Student: What is the starting design, and how does it sit on its target?

Tutor: It is a 94-residue minibinder against a Gp84-like domain-containing protein from Caudoviricetes. All the structures and outcomes here are computed predictions, and none has been tested by experiment.

Target: MFTLTTTKVGSDHTGTVTGSHRAVVIDHLEASAARHGFEVFARSEDGTWGDICRDGMVVGEWKLTEV

Starting design: PSVKEKVLEILAEAIILAAKRRNKKHGEKPFSLNDPIDREFVEKLLKRLREKIKNMSDSEAIKEAKKYLETQAPKHSKEEKKRLLKKLEKLASQ

Here is the predicted structure of the unmutated complex.
């Protein structure tokens, strides 16, 4: 069980998505980001956190946790 | 180097400073341009910024870069934000 948490820069607002496989949850994030014109970057070797960007600007962060 | 190239150099410094803070926040190893993950992140952001300012005048590019620094600079690095803004103001006054 994996939980993906997204946080908008400058806000306490967070989103969460839970799924049984990390690949499915991350694919969901990437598809949603693409629809909004955002890019998703992994910033760690293990692929568990990163940044969400638009036009060279960091607009959010994401983190994957196993629950 | 052109005015836009100097603008992108200043923006690169801002990106690197912010990325160093985020690596520390997450307990990651220190940011390094020798790390392919860190290098690719900086290069891709700069590519997007270059594309954004490509068709702007030099004056518009400087104004855009000032907006970028005001919104993206880490709050704990007010000194670095001031230094980078001064660099942009110097370009505008040349």
């Amino acid at each position: 069980m994996f939980t993906l948490t997204t946080t908008k820069v400058g806000s306490d607002h967070t989103g969460t998505v839970t799924g049984s496989h990390r690949a499915v949850v991350i694919d969901h994030l990437e598809a949603s980001a693409a629809r909004h014109g955002f890019e998703v970057f992994a910033r760690s070797e293990d692929g568990t956190w990163g940044d969400i960007c638009r036009d060279g600007m960091v607009v959010g962060e994401w983190k994957l946790t196993e629950v | 180097p052109s005015v836009k190239e100097k603008v992108l150099e200043i923006l690169a410094e801002a990106i690197i400073l912010a990325a160093k803070r985020r690596n520390k926040k997450h307990g990651e190893k220190p940011f390094s341009l020798n790390d392919p993950i860190d290098r690719e992140f900086v290069e891709k952001l700069l590519k997007r910024l270059r594309e954004k300012i490509k068709n702007m005048s030099d004056s518009e590019a400087i104004k855009e870069a000032k907006k970028y620094l005001e919104t993206q600079a880490p709050k704990h690095s007010k000194e670095e934000k001031k230094r980078l803004l001064k660099k942009l103001e110097k370009l505008a006054s040349q």

Three binder helices meet a surface made of strands and loops. Helix 1 and the following loop face the target's R43, W49, D51 and E61. Helix 2 lies across the target's F41 and C53, and helix 3 reaches its G56, M57 and V58. Both chains have an F41, so I will specify which I mean.

Student: Take N23->Y + E28->M. In helix 1, N23 hydrogen-bonds to the target's R43. In the loop, E28 touches the target's S44 and W49 and hydrogen-bonds to the latter. Is the pair predicted to be favourable or unfavourable for binding?

Tutor: Strongly unfavourable. The binder no longer settles into a reliable pose, so there are no new contacts to read. Tyrosine may be too bulky and methionine gives up a polar contact, but this design cannot separate those effects. We keep the start as our working design, the one each new design is built on and compared with.

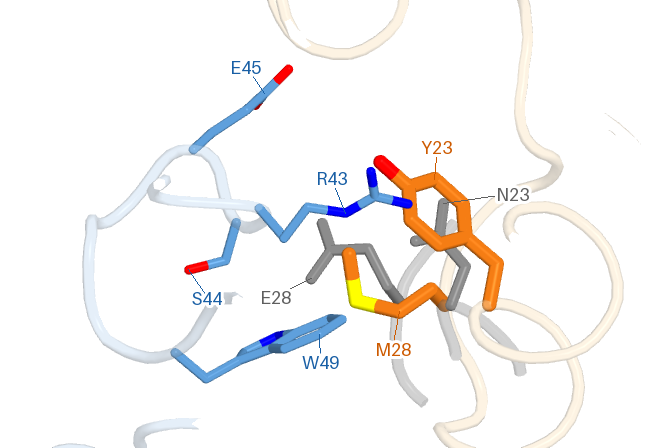
N23->Y + E28->M near the target's R43, S44, E45 and W49, with old side chains in gray, new ones in orange and target residues in blue. In every panel, a dashed line is a polar contact in that particular model; the text counts only contacts that most of the models share.

Student: In helix 3, T71 only grazes the target's M57, and K75 has no lasting contact. Is predicted binding worse or better with T71->Q + K75->F?

Tutor: Better. Q71 rests against M57 and F75 covers the target's V9 and V58, although the binder's Q72 loses its packing against V58. Covering these nonpolar side chains plausibly helps, but either substitution could be responsible. Both enter the working design.

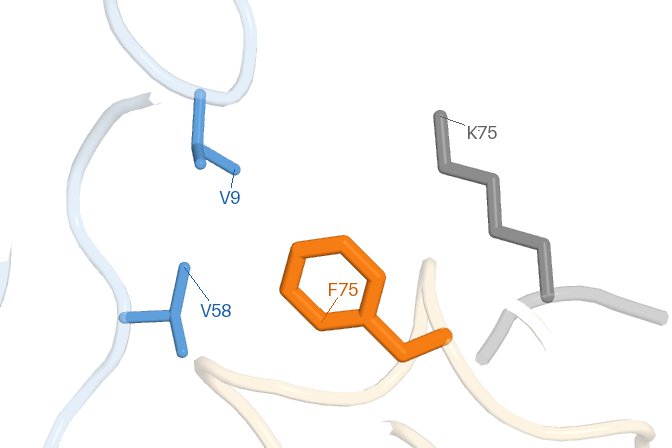
K75->F near the target's V9 and V58, with the old binder laid onto the new pose.

Student: The binder's F41, in helix 2, touches the target's F41, R43, D51 and C53. Y68, in helix 3, touches the target's M57 and hydrogen-bonds to the backbone of G56. Would F41->M + Y68->I be expected to raise or lower binding?

Tutor: Lower it, most likely. M41 reaches only R43, and I68 stays against M57 but has no hydroxyl for the backbone bond. Losing the broad ring, the bond or both could explain it. Neither substitution is kept.

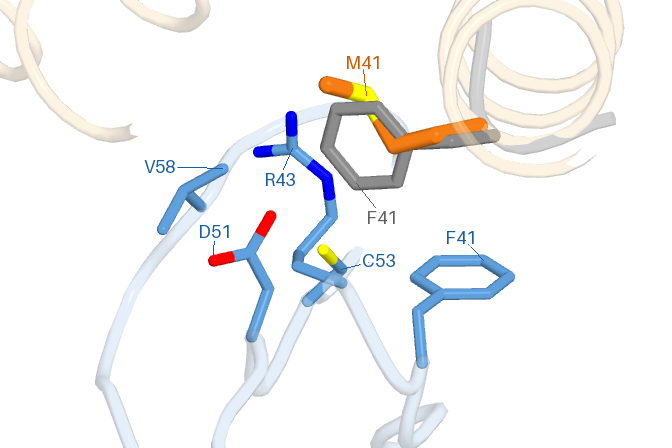
The binder's F41->M beside the target's F41, R43, D51, C53 and V58.

Student: How does K25->N + E28->D compare with the working design? K25, in helix 1, forms a salt bridge with the target's E61, and E28 still meets its S44 and W49.

Tutor: It probably matches it. N25 has no stable partner, while the shorter D28 still touches and hydrogen-bonds to W49, and the binder's N23 now touches W49 too. The K25 salt bridge seems dispensable. The working design stays.

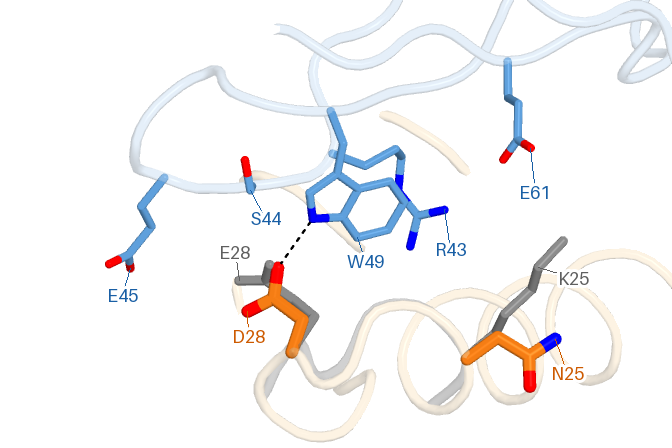
K25->N + E28->D with the target's R43, S44, E45, W49 and E61.

Student: Next to K25 and its salt bridge, H26 lies against the target's W49 and hydrogen-bonds to E61. Does K25->R + H26->F look favourable or unfavourable?

Tutor: Unfavourable, in the prediction. R25 keeps the bridge, and F26 touches W49 and E61 but cannot hydrogen-bond. The binder's E28 also loses its bond to W49 and its contact with S44. A nonpolar ring may be a poor neighbour for a carboxylate, though position 26 is not changed alone. We leave both out.

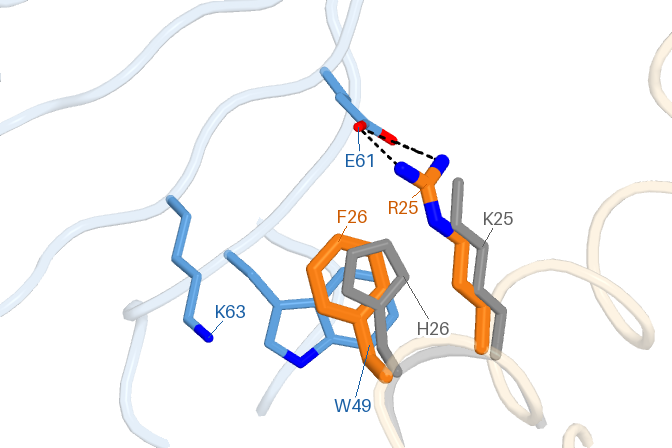
K25->R + H26->F with the target's W49, E61 and K63.

Student: What about N23->Y alone, replacing the asparagine that bonds to the target's R43? Worse or better?

Tutor: Predicted binding is far worse, again without a dependable pose. This substitution is therefore enough to account for the earlier result with E28->M. I infer that the site suits a small polar side chain and cannot accommodate a large ring. N23 stays.

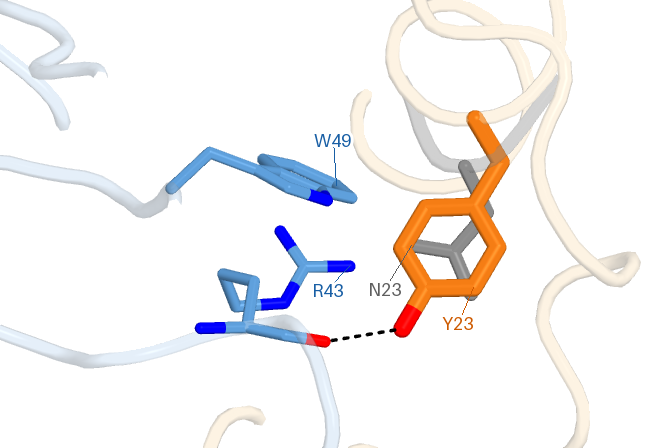
N23->Y near the target's R43 and W49.

Student: The binder's F41 spans the target's F41, R43, D51 and C53, while F75 covers its V9 and V58. Should we expect F41->I + F75->N to raise or lower binding?

Tutor: Lower it, in all likelihood. I41 retains the target's F41 and R43 but misses D51 and C53, and N75 merely brushes V9. Both patches lose nonpolar cover, so the cost cannot be assigned to one. Both phenylalanines remain.

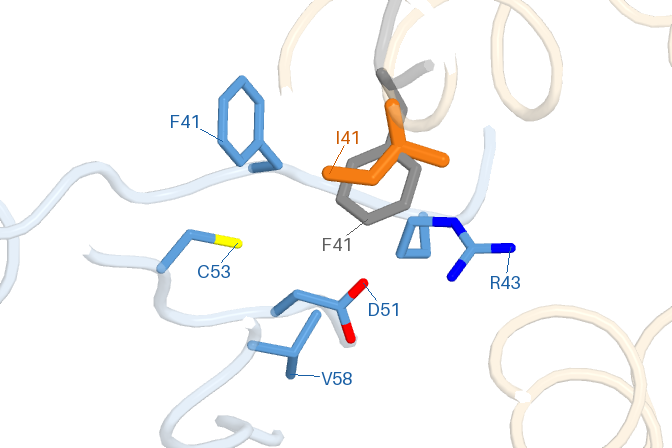
The binder's F41->I beside the target's F41, R43, D51, C53 and V58.

Student: Q71 rests against the target's M57. How does Q71->R measure up?

Tutor: It probably performs about the same. R71 touches M57 as well, and its charge finds no partner. Perhaps the carbon stretch that both side chains share is what matters. We keep Q71.

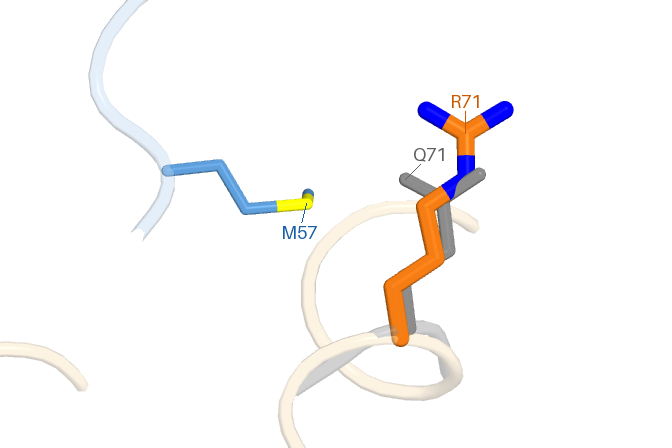
Q71->R beside the target's M57.

Student: Consider N23->R + H26->R. N23 bonds to the target's R43, and H26 meets its W49 and E61. Favourable or unfavourable?

Tutor: It is computed to be unfavourable. R23 touches W49 but replaces the hydrogen bond with a positive charge close to R43. R26 forms salt bridges with the target's D51 and E61, bonds to the G50 backbone and touches W49, while the binder's K25 loses its bridge. Repulsion at position 23 may outweigh those gains. The pair is not adopted.

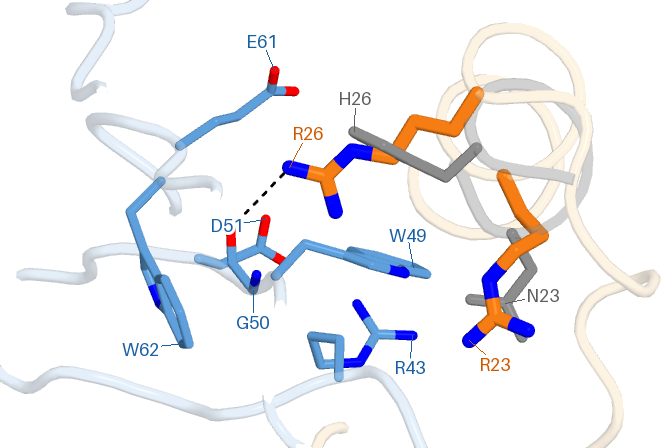
N23->R + H26->R with the target's R43, W49, G50, D51, E61 and W62.

Student: And H26->R alone, replacing the histidine at the target's W49 and E61? Is binding predicted to be worse or better?

Tutor: Better. R26 lies against W49, bridges to D51 and E61, and hydrogen-bonds to the backbones of the target's G50 and W62. The binder's K25 and K29 lose their salt bridges, while its E28 gains one with the target's K63. Arginine's reach and many hydrogen-bond donors seem to suit this acidic patch, despite the nearby R43. This also points to N23->R as the liability in the previous pair. H26->R joins the working design.

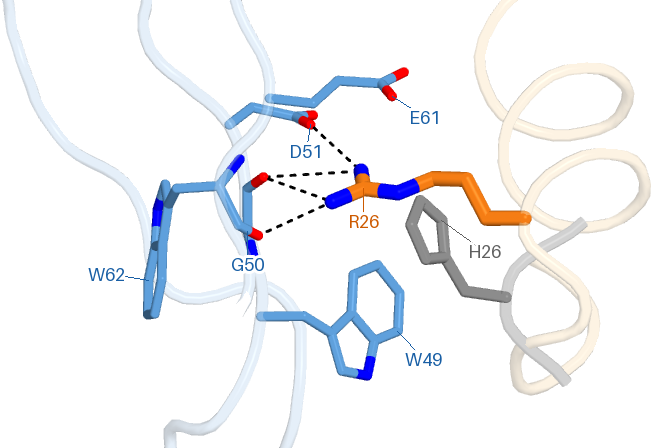
H26->R with the target's W49, G50, D51, E61 and W62.

Student: In this working design, F75 touches just the target's V9. Would F75->L be expected to raise or lower binding?

Tutor: Neither; it would likely leave binding unchanged. L75 also touches V9, which suggests that a sizeable nonpolar side chain is enough without being aromatic. F75 is retained.

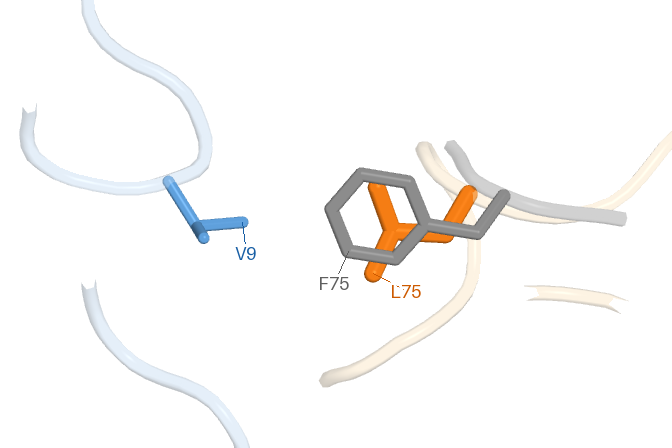
F75->L beside the target's V9.

Student: L45, in helix 2, sits against the target's F41, C53 and G56. How does L45->I compare?

Tutor: It probably underperforms the working design. I45 touches the same residues, so its own contacts do not explain the drop. Elsewhere, the binder's R22 loses packing against the target's E61, and its R48 against D55. Branching close to the backbone may fit less well or strain the helix. L45 stays.

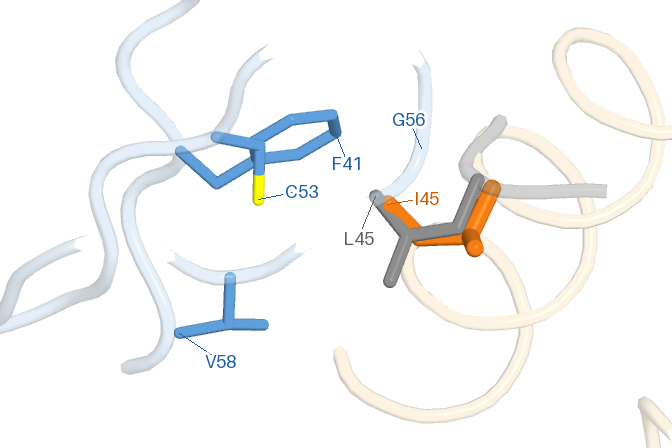
L45->I with the target's F41, C53, G56 and V58.

Student: Also in helix 2, K44 touches the target's F41, and K52 skims its D55. Is K44->L + K52->I favourable or unfavourable?

Tutor: Neither; the prediction looks neutral. L44 keeps the contact with the target's F41, and I52 leans on D55. The binder's F41 trades the target's C53 for V58, and a few other contacts fade. Neither lysine's charge seems essential, but with no gain the working design stands.

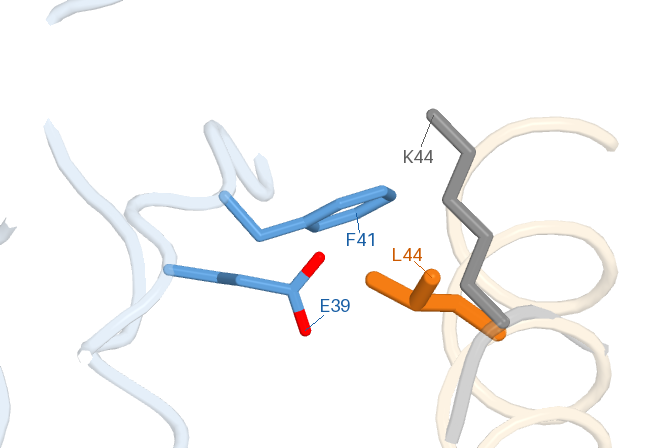
K44->L near the target's E39 and F41.

Student: R22, in helix 1, forms salt bridges with the target's D51 and E61, touches V58 and sits near R43. Worse or better with R22->K?

Tutor: Far worse, as modelled. K22 keeps the salt bridges and touches the target's W49, but leaves V58. The binder's R26 also loses its bridge to D51 and its bond to the G50 backbone. Charge alone is apparently insufficient, and arginine's flat tip may help arrange the surrounding network. We keep R22.

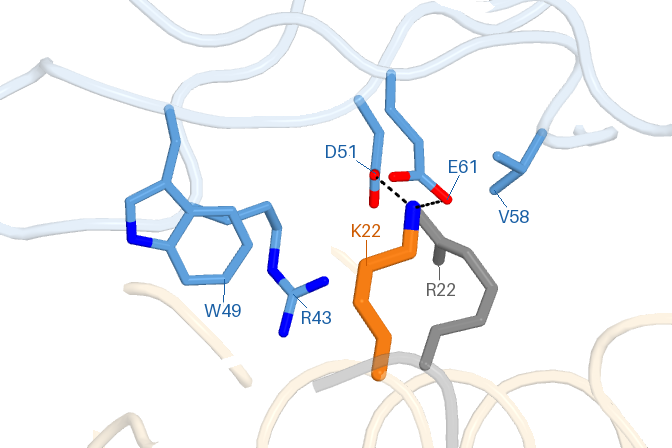
R22->K with the target's R43, W49, D51, V58 and E61.

Student: A19, in helix 1, hardly reaches the target's R43, and K44 touches the target's F41. Would A19->N + K44->W be expected to raise or lower binding?

Tutor: Raise it, most likely. N19 hydrogen-bonds to R43, and W44 spreads over the target's E39, F41 and C53. The binder's E40 now touches the target's F41, while L45 no longer does. A neutral acceptor suits arginine, and tryptophan covers more surface than lysine, so either or both may contribute. Both go into the working design.

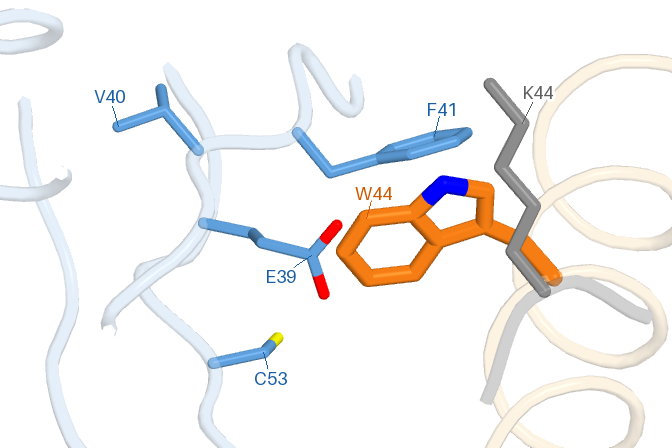
K44->W with the target's E39, V40, F41 and C53.

Student: Now L45 touches the target's C53 and G56, and K52 is at the fringe of D55. How does L45->V + K52->E fare?

Tutor: It probably underperforms the working design by a wide margin. V45 reaches only G56, and E52 makes little contact with D55. The binder's N23 loses its bond to the target's R43, and R26 its bond to the W62 backbone. Valine may underfill the site and glutamate may repel D55, but their shares are unknown. Neither is carried forward.

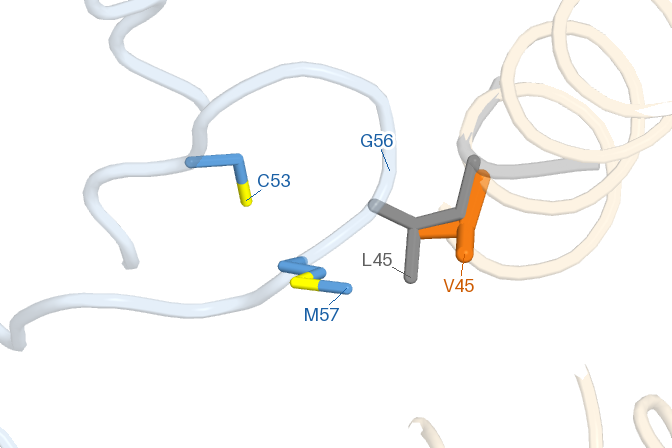
L45->V with the target's C53, G56 and M57.

Student: In the loop, E28 bridges to the target's K63, K29 bonds to the backbone of R43, and both touch W49. Is E28->V + K29->R favourable or unfavourable?

Tutor: Neither; it is predicted to be neutral. V28 stays against W49 without the salt bridge, and R29 keeps the backbone bond but leaves W49. The binder's R26 loses its bond to the target's W62. The loop seems fairly tolerant, and the working design is unchanged.

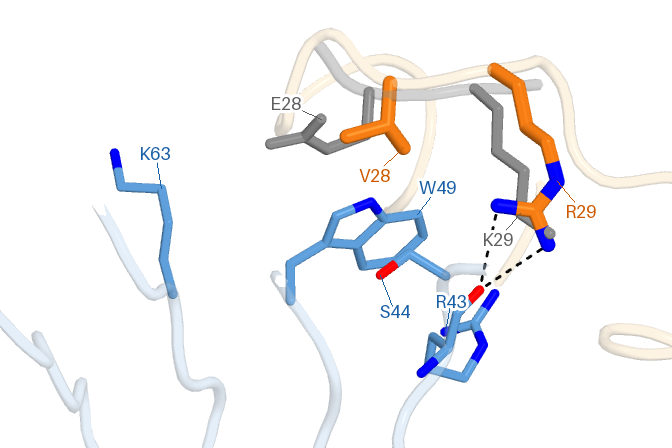
E28->V + K29->R with the target's R43, S44, W49 and K63.

Student: R26 engages the target's W49, G50, D51, E61 and W62, and E28 its W49 and K63. Is computed binding worse or better with R26->E + E28->L?

Tutor: Worse. E26 holds no lasting contact, L28 retains only W49, and the binder's R22 loses packing against the target's V58 and E61. Since position 28 tolerated valine in the previous pair, the likelier cause is a negative charge at 26 facing D51 and E61. Both substitutions are dropped.

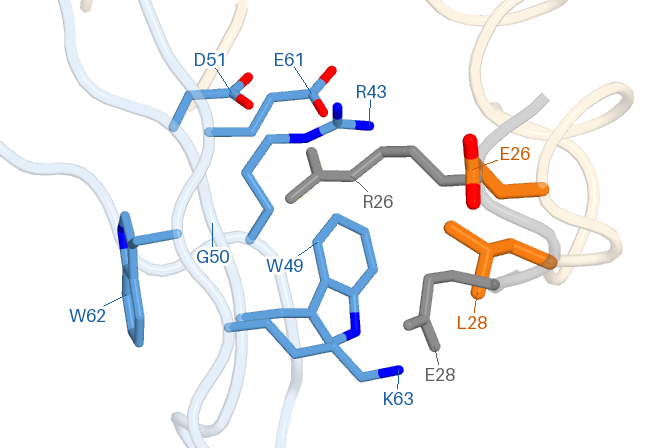
R26->E + E28->L with the target's R43, W49, G50, D51, E61, W62 and K63.

Student: Would L45->A, replacing the leucine against the target's C53 and G56, be expected to raise or lower binding?

Tutor: Lower it, most likely. A45 touches only G56, and the binder's L49 loses contact with that glycine. A new salt bridge from K52 to the target's D55 does not compensate. Alanine is too short and isoleucine also fell behind, so leucine's length and shape both seem to matter. L45 stays.

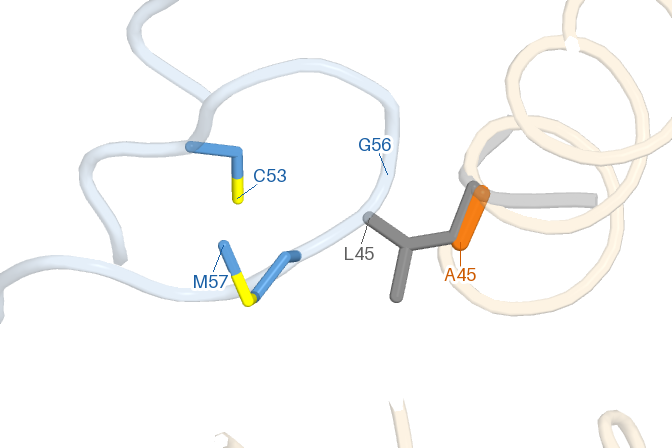
L45->A with the target's C53, G56 and M57.

Student: Which design is best overall?

Tutor: The working design carrying A19->N + H26->R + K44->W + T71->Q + K75->F. It is predicted to bind far better than the start, with a confidently modelled interface.

Final design: PSVKEKVLEILAEAIILANKRRNKKRGEKPFSLNDPIDREFVEWLLKRLREKIKNMSDSEAIKEAKKYLEQQAPFHSKEEKKRLLKKLEKLASQ

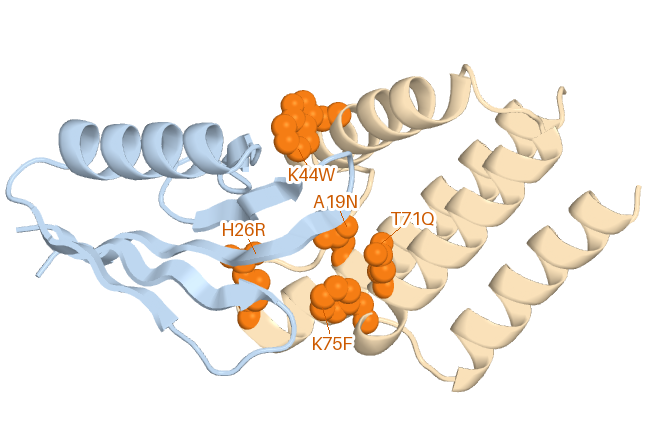
The whole final complex, with the target in pale blue, the binder in pale orange and side chains that differ from the start as orange spheres.

Student: So what does this target want from a binder?

Tutor: The predictions favour arginines at binder positions 22 and 26, facing the target's D51 and E61. Around the target's R43, they favour a small neutral acceptor, N23, accompanied by N19 and a salt bridge from D38.

Over the target's F41, C53 and G56, they favour broad nonpolar cover from the binder's F41, W44 and L45, though the evidence for F41 and W44 comes from paired substitutions. In helix 3, the best design keeps Y68 bonded to the G56 backbone, with Q71 against the target's M57 and F75 against its V9. Arginine at 71 or leucine at 75 does about as well, and positions 25, 28 and 29 appear flexible.

The predictions argue against lysine at 22, tyrosine or arginine at 23, and smaller or beta-branched residues at 45. Less directly, they also discourage an acidic or purely nonpolar side chain at 26 and giving up the ring at binder position 41.